Target, acyl carrier protein: MSGQLAELNLEELREVVAKVLDIEAEELTDDADFVDDLEVDSLMALEVVVVLEKKYGVKIPESELKEFTCLSRAYELLQAKVQAR

Starting antibody Fv (chains H: and L:, each numbered sequentially; unprefixed residues are the target's): VH: DVQLQESGPSLVKPSQTLSLTCSVTGDSDNLDDWSWIRKFPGNRLEYMGYVFENGVTNYNPSLKSRISITRDTSKNQYYLDLNSVTTEDTATYYCANLLNGYWGQGTLVTVSA VL: DIVLTQSPATLSVTPGNSVSLSCRASQSVDLVLHWYQQKSHESPRLLIKFAIALLSGIPSRFSGSGSGTDFTLSINSVETEDFGMYFCQQLHDYPDTFGGGTKLEIK

Modelled complex:
Amino acid sequence: MSGQLAELNLEELREVVAKVLDIEAEELTDDADFVDDLEVDSLMALEVVVVLEKKYGVKIPESELKEFTCLSRAYELLQAKVQAR
Amino acid sequence: DVQLQESGPSLVKPSQTLSLTCSVTGDSDNLDDWSWIRKFPGNRLEYMGYVFENGVTNYNPSLKSRISITRDTSKNQYYLDLNSVTTEDTATYYCANLLNGYWGQGTLVTVSA
Amino acid sequence: DIVLTQSPATLSVTPGNSVSLSCRASQSVDLVLHWYQQKSHESPRLLIKFAIALLSGIPSRFSGSGSGTDFTLSINSVETEDFGMYFCQQLHDYPDTFGGGTKLEIK
């Protein structure tokens, strides 16, 4: 059936985000800060957002982007959005 | 270095199903979504829908229950089915990975009795 | 759906002159807007991602600017290979939508 039925899985999230950022998955640790540790800039963040919105069928409002500071925080925020779908 | 190629019939009769295949070759391992777009006479582009690497699909509401996008990962092929076509479905059909800007050459499909 | 309005519909220019193409969105798309070029008998070619990011291999005479609802594609010193259609695309709200295009032609 069509629609946004992807379930949230931390290791799948790590893999898709690492691909967008063009880094190795082991470099994207749970608590590594996207800006300070991984040097993610605003363009890279937009690419990540578009991919995640498509993969999980959710909307990530601009007001929430500053809360996406690391992988584990992104995972928590996405859990709420996936459950509310 | 990814290549997309659309294939299928160039002529379909009204009320039939239009079926197209997108064949993907080259280094596509890091690509995540595969879309179908059509270009009507007069240069208007319409986004039809996508299938994501994990099998999730999403369709333009304007096409609702008429459209189906599926994949065969073993062949690296993606399929478009558009049911109950009319002459208004005459267009050039493209498959694409829009996030990275890879498009097929396009295939003109004419719907005519 | 978000409507993208491109203007002008046709722009006639002598090679060597500079031009600007407009894309206006019916509601904010932040920076999530792409620009494409499509020449006769070719597939669309992505020029600019996210309003401003020039893709590798695209000549530096192309640039993008804008955010929210008003976007501009600029071509400094147009060359003969630049003639063709230009489309904007928003990826902010599903479904993705495209502008009606601007035809860039020789004067």

All structures and effects described here were predicted by computation, not measured.

## Trial 1

The changes were H:Tyr50Trp/H:Phe52Glu/L:Val32Met/L:Lys49Arg. In CDR-H2, H:Tyr50 had packed against Lys54 and hydrogen-bonded to its backbone, while H:Phe52 lay against Val51, Lys54 and Lys55. L:Val32 had grazed Leu46 and Val50, and L:Lys49 paired with Glu47.

The predicted effect was negative. L:Arg49 kept the salt bridge, L:Met32 packed more extensively, and H:Glu52 paired with Lys55. However, H:Trp50 lost the hydrogen bond and H:Glu52 no longer covered Val51 or Lys54, which may have outweighed the new contacts.

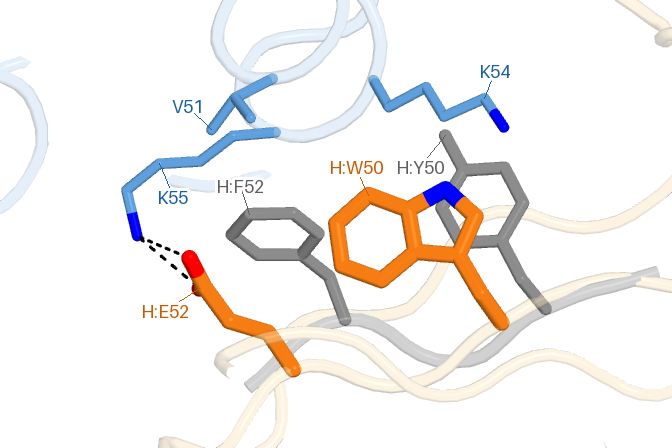
H:Phe52Glu and H:Tyr50Trp beside Val51, Lys54 and Lys55, with old side chains gray, new ones orange and target residues blue. These views use one predicted model apiece and draw its polar contacts as dashes; only those that persist from model to model count as bonds in the text.

## Trial 2

This trial combined H:Asn30Ser/L:Asp30Asn/L:Phe50Lys/L:Asp96Gly. L:Phe50, in CDR-L2, had rested on Leu43, Leu46, Glu47 and Val50. H:Asn30 had brushed Lys19, L:Asp30 sat against Glu62, and L:Asp96 had no stable contact.

The predicted loss was large, and the variant could not be placed reliably on the target. Putting a charge on a mostly hydrophobic patch was a plausible cause, though not separable from the other changes.

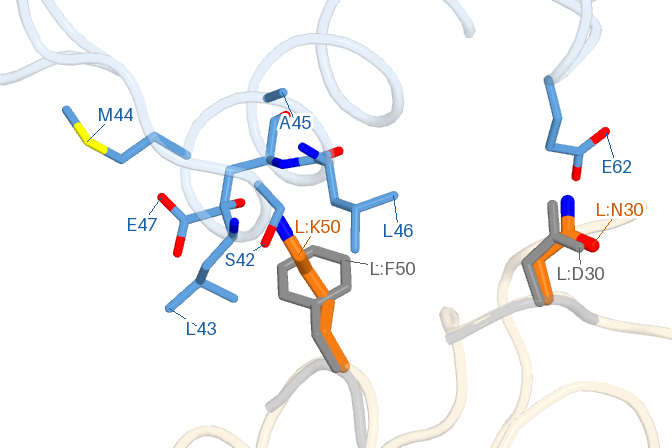
L:Phe50Lys and L:Asp30Asn, overlaid on the parent's pose near Leu43, Leu46, Glu47 and Glu62.

## Trial 3

H:Asn54Asp altered a CDR-H2 residue that had only skimmed Ala6 and Lys55.

The variant was predicted to bind better and became the parent sequence. The new carboxylate formed a salt bridge with Lys55, which apparently outweighed both the nearby negative charge of Glu12 and a few contacts lost elsewhere. H:Val56 also packed against Lys55.

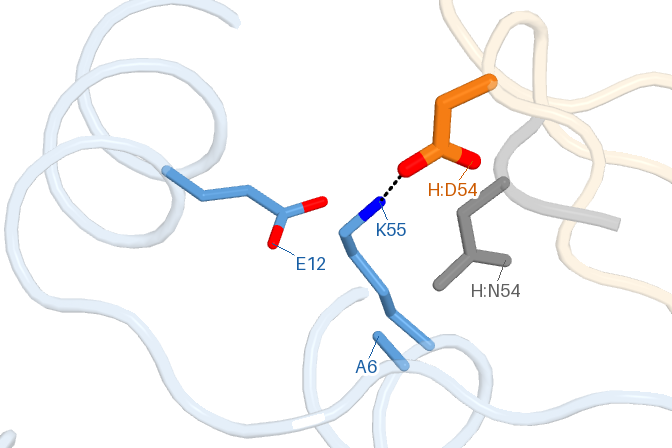
H:Asn54Asp with Ala6, Glu12 and Lys55.

## Trial 4

Next came H:Leu31Met/H:Phe52Pro/L:Asp30Pro/L:Asp96Gln. H:Leu31 had been at the edge of Lys19, H:Phe52 covered Val51, Lys54 and Lys55, and L:Asp30 touched Glu62. In this parent, L:Asp96 formed a salt bridge with Lys54.

It came out far behind in the prediction, with no dependable binding pose. The changes removed an aromatic ring and a charge that both served Lys54, and two prolines could have distorted the loops.

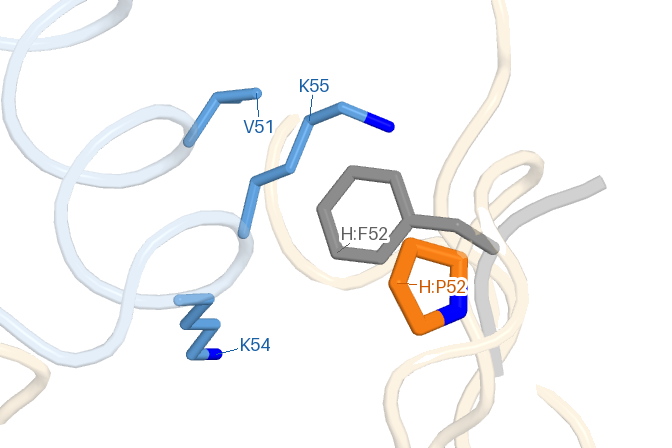
H:Phe52Pro, overlaid on the parent's pose beside Val51, Lys54 and Lys55.

## Trial 5

L:Phe50His exchanged the ring that lay on Leu43, Leu46, Glu47 and Val50.

The result was a predicted loss. Histidine kept the first three contacts but did not reach Val50. Its smaller, more polar ring was probably a poorer cover for this hydrophobic helix face.

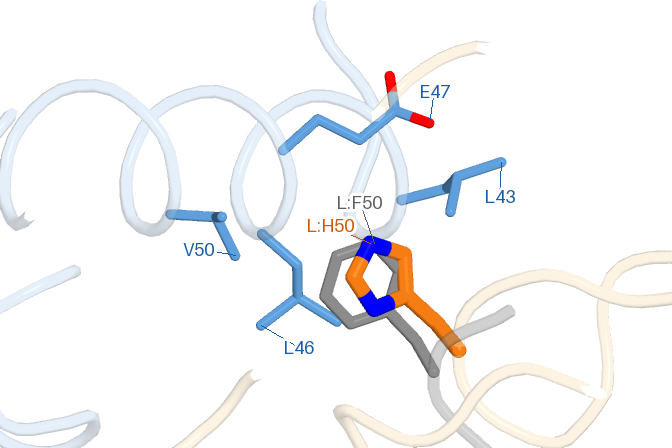
L:Phe50His against Leu43, Leu46, Glu47 and Val50.

## Trial 6

The set was H:Tyr50Pro/H:Thr57Ile/L:Phe50Gly/L:Asp93Leu. H:Tyr50 had held Lys54, H:Thr57 hydrogen-bonded to the Gln4 backbone, L:Phe50 covered the patch around Leu46, and L:Asp93 paired with Lys59.

This variant was predicted to bind much worse. H:Pro50 and L:Leu93 made no lasting contacts, and L:Gly50 hardly reached Leu46, although H:Ile57 kept the backbone-to-backbone bond. Removing an aromatic anchor from each chain likely did most of the damage.

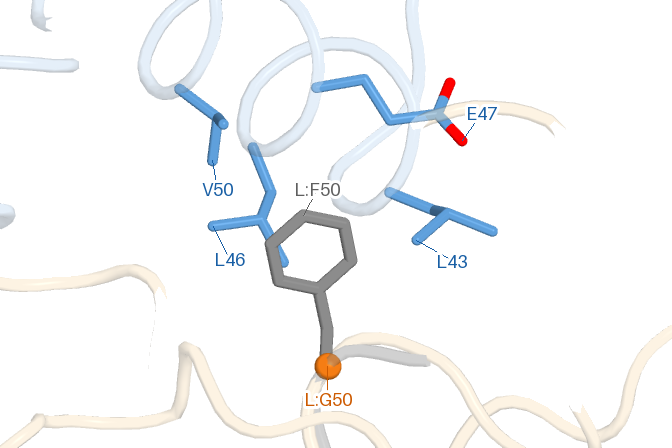
L:Phe50Gly with Leu43, Leu46, Glu47 and Val50.

## Trial 7

This variant carried H:Glu53Asn/H:Thr57Ser/H:Leu98Asp/L:Val32Ile. H:Glu53 had formed a salt bridge with Lys19, and H:Thr57 bonded to Gln4. H:Leu98, in CDR-H3, had no regular partner, and L:Val32 only grazed Val50.

It came out ahead in the prediction, and all four changes were carried forward. H:Ser57 preserved the Gln4 bonds, H:Asn53 gave up the salt bridge, and H:Asp98 lay just within reach of Lys54, which switched partners from L:Asp96 to H:Asp33. L:Ile32 and its neighbor L:Leu31 now packed on Leu46, a possible source of the gain.

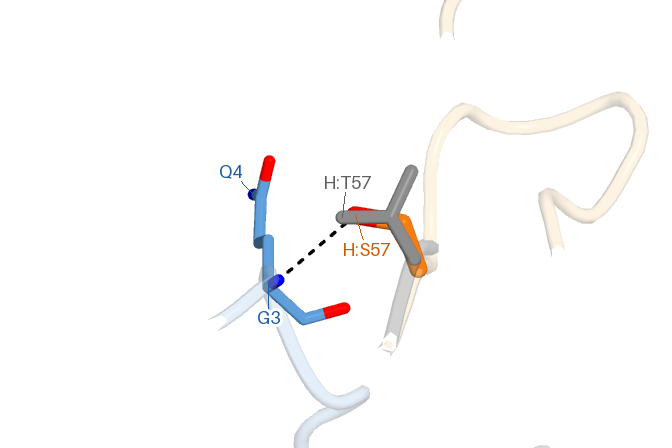
H:Thr57Ser next to Gly3 and Gln4.

## Trial 8

The changes were H:Ser28Thr/H:Asp29Lys/H:Asp33Leu/L:Leu55Met. In CDR-H1, H:Asp29 had lightly touched Lys19 and H:Asp33 paired with Lys54. The other two residues had no consistent contact.

A predicted gain made this the new parent sequence. H:Lys29 formed a salt bridge with Glu24, while H:Asn30 packed on Lys19 and hydrogen-bonded to Asp22. H:Leu33 scarcely met Lys54, but that lysine was again paired with L:Asp96. A better match between CDR-H1 and the target's acidic loop may explain the gain, though no change was tested alone.

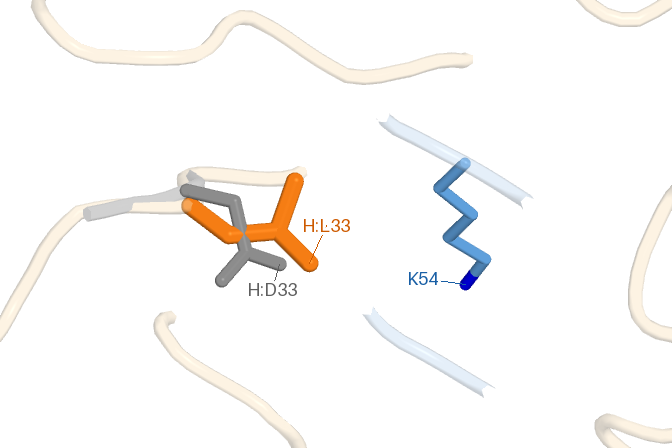
H:Asp33Leu beside Lys54.

## Trial 9

L:Asp30Gly removed a CDR-L1 side chain that had pressed against the like-charged Glu62.

The predicted effect was neutral, and the parent sequence stayed. Glycine made no stable contact, so relief from repulsion may have offset lost packing, or neither mattered much.

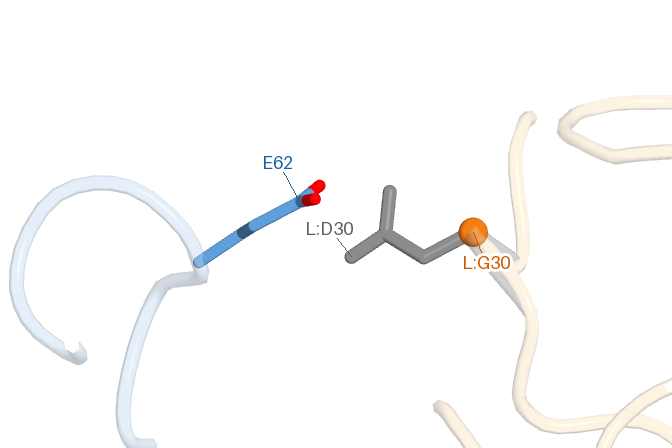
L:Asp30Gly near Glu62.

## Trial 10

This trial introduced H:Asp32Glu/H:Ser57Phe/H:Tyr59Ile/L:Phe50Met. H:Asp32 had paired with Lys19, H:Ser57 bonded to Gln4, and H:Tyr59 touched Gly3. L:Phe50 had packed on Leu46, Glu47 and Val50.

The variant came out level in the prediction and was not adopted. H:Glu32 retained the salt bridge, H:Phe57 kept the backbone bond to Gln4, and H:Ile59 bonded to Ser2 through its backbone. L:Met50 covered Leu43, Leu46 and Glu47. Like histidine it missed Val50, so its hydrophobicity may have been what made it tolerable, unless the other changes masked a cost.

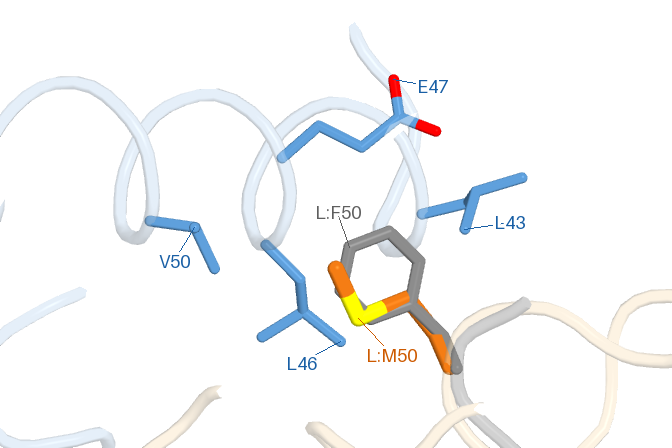
L:Phe50Met with Leu43, Leu46, Glu47 and Val50.

## Trial 11

The combination was H:Asn30Gln/H:Ser57Thr/L:Leu31Trp/L:Ile32Met. H:Asn30 had engaged Lys19 and Asp22, H:Ser57 bonded to Gln4, and both light-chain residues touched Leu46.

Predicted binding was essentially unchanged, and the parent sequence was retained. H:Gln30 packed on Asp22 without the hydrogen bond, and H:Thr57 kept one bond to Gln4. L:Trp31 traded Leu46 for a hydrogen bond to Glu62, while L:Met32 spread over Leu46, Val49 and Val50. These exchanges seemed to cancel.

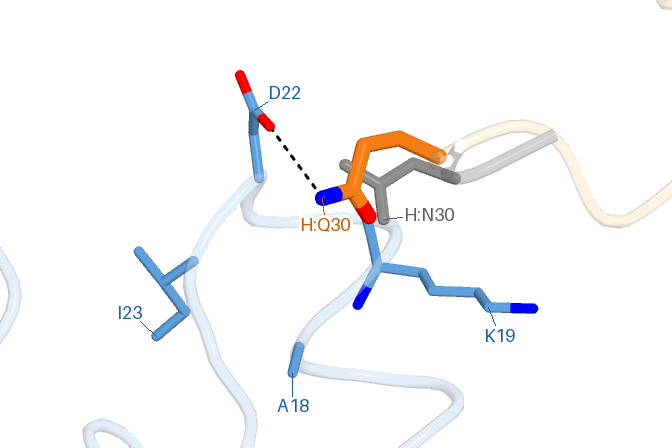
H:Asn30Gln near Lys19 and Asp22.

## Trial 12

L:Asp96Ile replaced the CDR-L3 carboxylate that had paired with Lys54.

The variant was predicted to bind worse. Isoleucine made only a glancing contact with Lys54, and the hydrogen bond from H:Tyr47 to that lysine also disappeared. New packing by H:Leu33 and H:Leu99 did not compensate, suggesting that the charged tip of Lys54 needed polar partners.

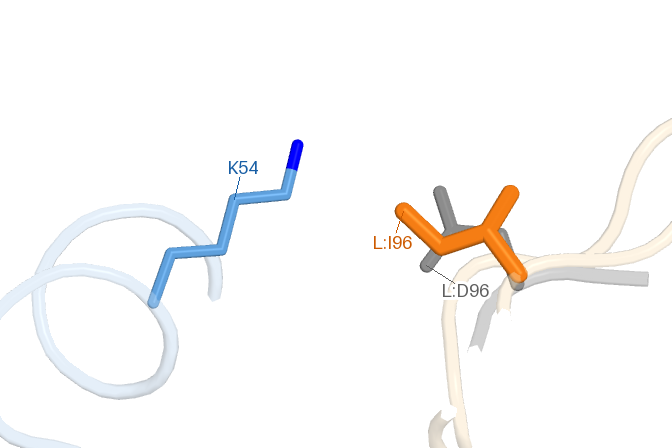
L:Asp96Ile beside Lys54.

## Trial 13

L:Asp93Asn neutralized another CDR-L3 residue, the salt-bridge partner of Lys59.

There was no clear predicted gain or loss, so the change was set aside. Asparagine hydrogen-bonded to Lys59 and L:His92 packed against it, apparently an adequate substitute for the ion pair.

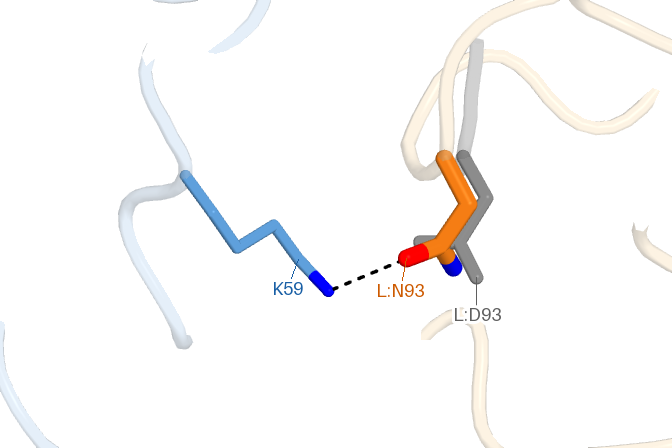
L:Asp93Asn beside Lys59.

## Trial 14

H:Ser57Gln lengthened the CDR-H2 residue that had made two hydrogen bonds to the Gln4 backbone.

The variant was predicted to bind about as well as the parent sequence, which remained in place. Glutamine lost the side-chain bond but packed on Gly3 and Gln4. The backbone-to-backbone bond survived, which probably explained this position's tolerance.

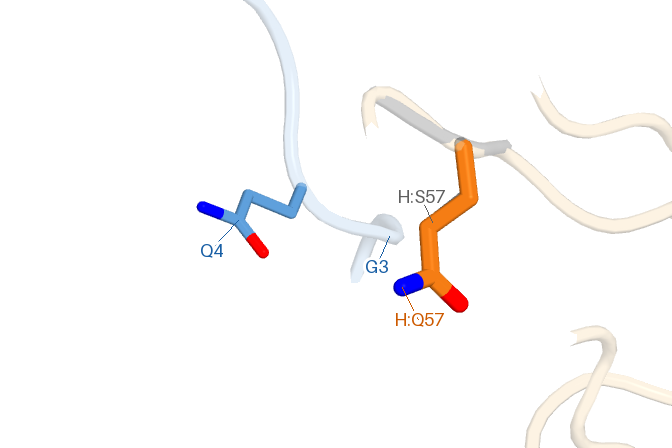
H:Ser57Gln with Gly3 and Gln4.

## Trial 15

L:Asp93Tyr put an aromatic ring in place of the acid that had paired with Lys59.

The prediction showed little difference, and the change was not kept. Tyrosine packed against Lys59, while the salt bridge and the L:His92 backbone bond to that residue were lost. Lys59 thus seemed less demanding of a charged partner than Lys54.

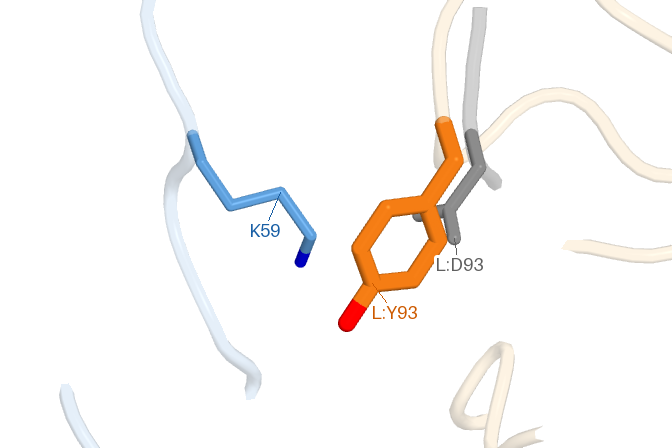
L:Asp93Tyr beside Lys59.

## Trial 16

The changes were H:Tyr50Gly/H:Val56Ile/H:Ser57Pro/L:Asp30Glu. H:Tyr50 had held Lys54, and H:Val56 packed on Leu5, Ala6 and Lys55. H:Ser57 had bonded to Gln4, and L:Asp30 lay against Glu62.

The predicted effect was negative. H:Gly50 lost contact with the target, H:Ile56 shifted to Gln4 and Ala6, and L:Glu30 still faced a like charge. H:Pro57, which has no backbone NH, lost the bonds to Gln4. The loss of the tyrosine and of that backbone pairing were the likeliest causes.

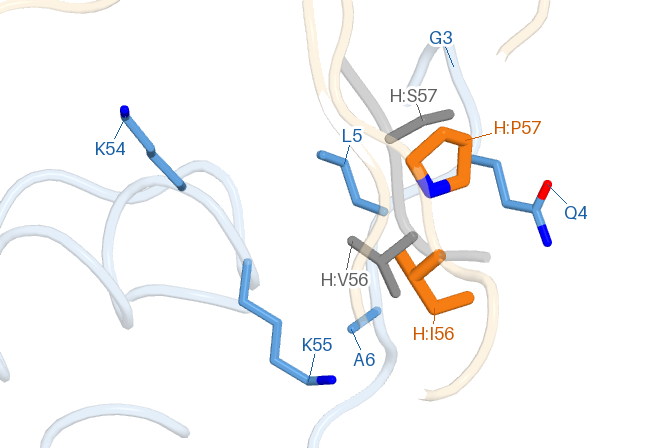
H:Val56Ile and H:Ser57Pro near Gln4, Leu5, Ala6 and Lys55.

## Best design

The best design was the parent sequence from trial 8, with the changes of trials 3, 7 and 8. It was predicted to bind far better than the start, with a confidently modelled interface.

Sequence: VH: DVQLQESGPSLVKPSQTLSLTCSVTGDTKNLDLWSWIRKFPGNRLEYMGYVFNDGVSNYNPSLKSRISITRDTSKNQYYLDLNSVTTEDTATYYCANDLNGYWGQGTLVTVSA VL: DIVLTQSPATLSVTPGNSVSLSCRASQSVDLILHWYQQKSHESPRLLIKFAIALMSGIPSRFSGSGSGTDFTLSINSVETEDFGMYFCQQLHDYPDTFGGGTKLEIK

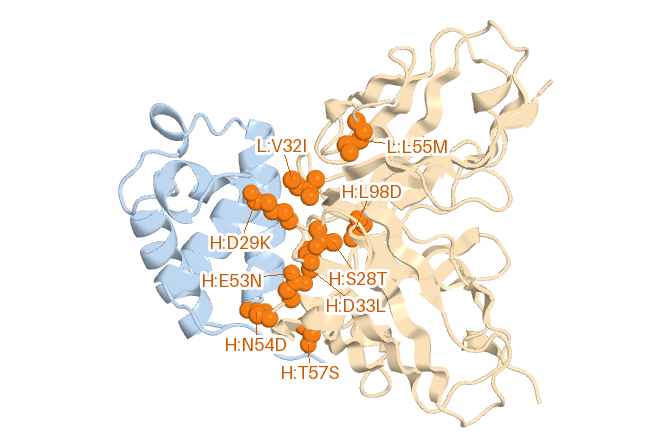
The whole final complex, with the target pale blue, the binder pale orange and side chains that differ from the start as orange spheres.

## What the predictions favored

Around Lys54 and Lys55, the predictions favored aromatic packing combined with acids: H:Tyr50 and H:Phe52 along the side chains, L:Asp96 paired with Lys54, and H:Asp54 with Lys55. Both acids were supported by single changes. Every variant that replaced either aromatic residue fell behind, though always with other changes present.

The helix face of Leu43, Leu46 and Val50 favored hydrophobic cover, with phenylalanine or possibly methionine at L:50 and aliphatic residues such as L:Ile32 nearby. The best design also matched charges at the edges, with H:Lys29 at Glu24, H:Asp32 at Lys19 and L:Lys49 at Glu47.

H:57 accepted varied side chains while its backbone stayed bonded to Gln4. L:93 tolerated asparagine or tyrosine, and L:30 needed no side chain. The predictions argued against polar or tiny residues at L:50 and a hydrophobic one at L:96, and, less directly, against proline at H:50, H:52 or H:57.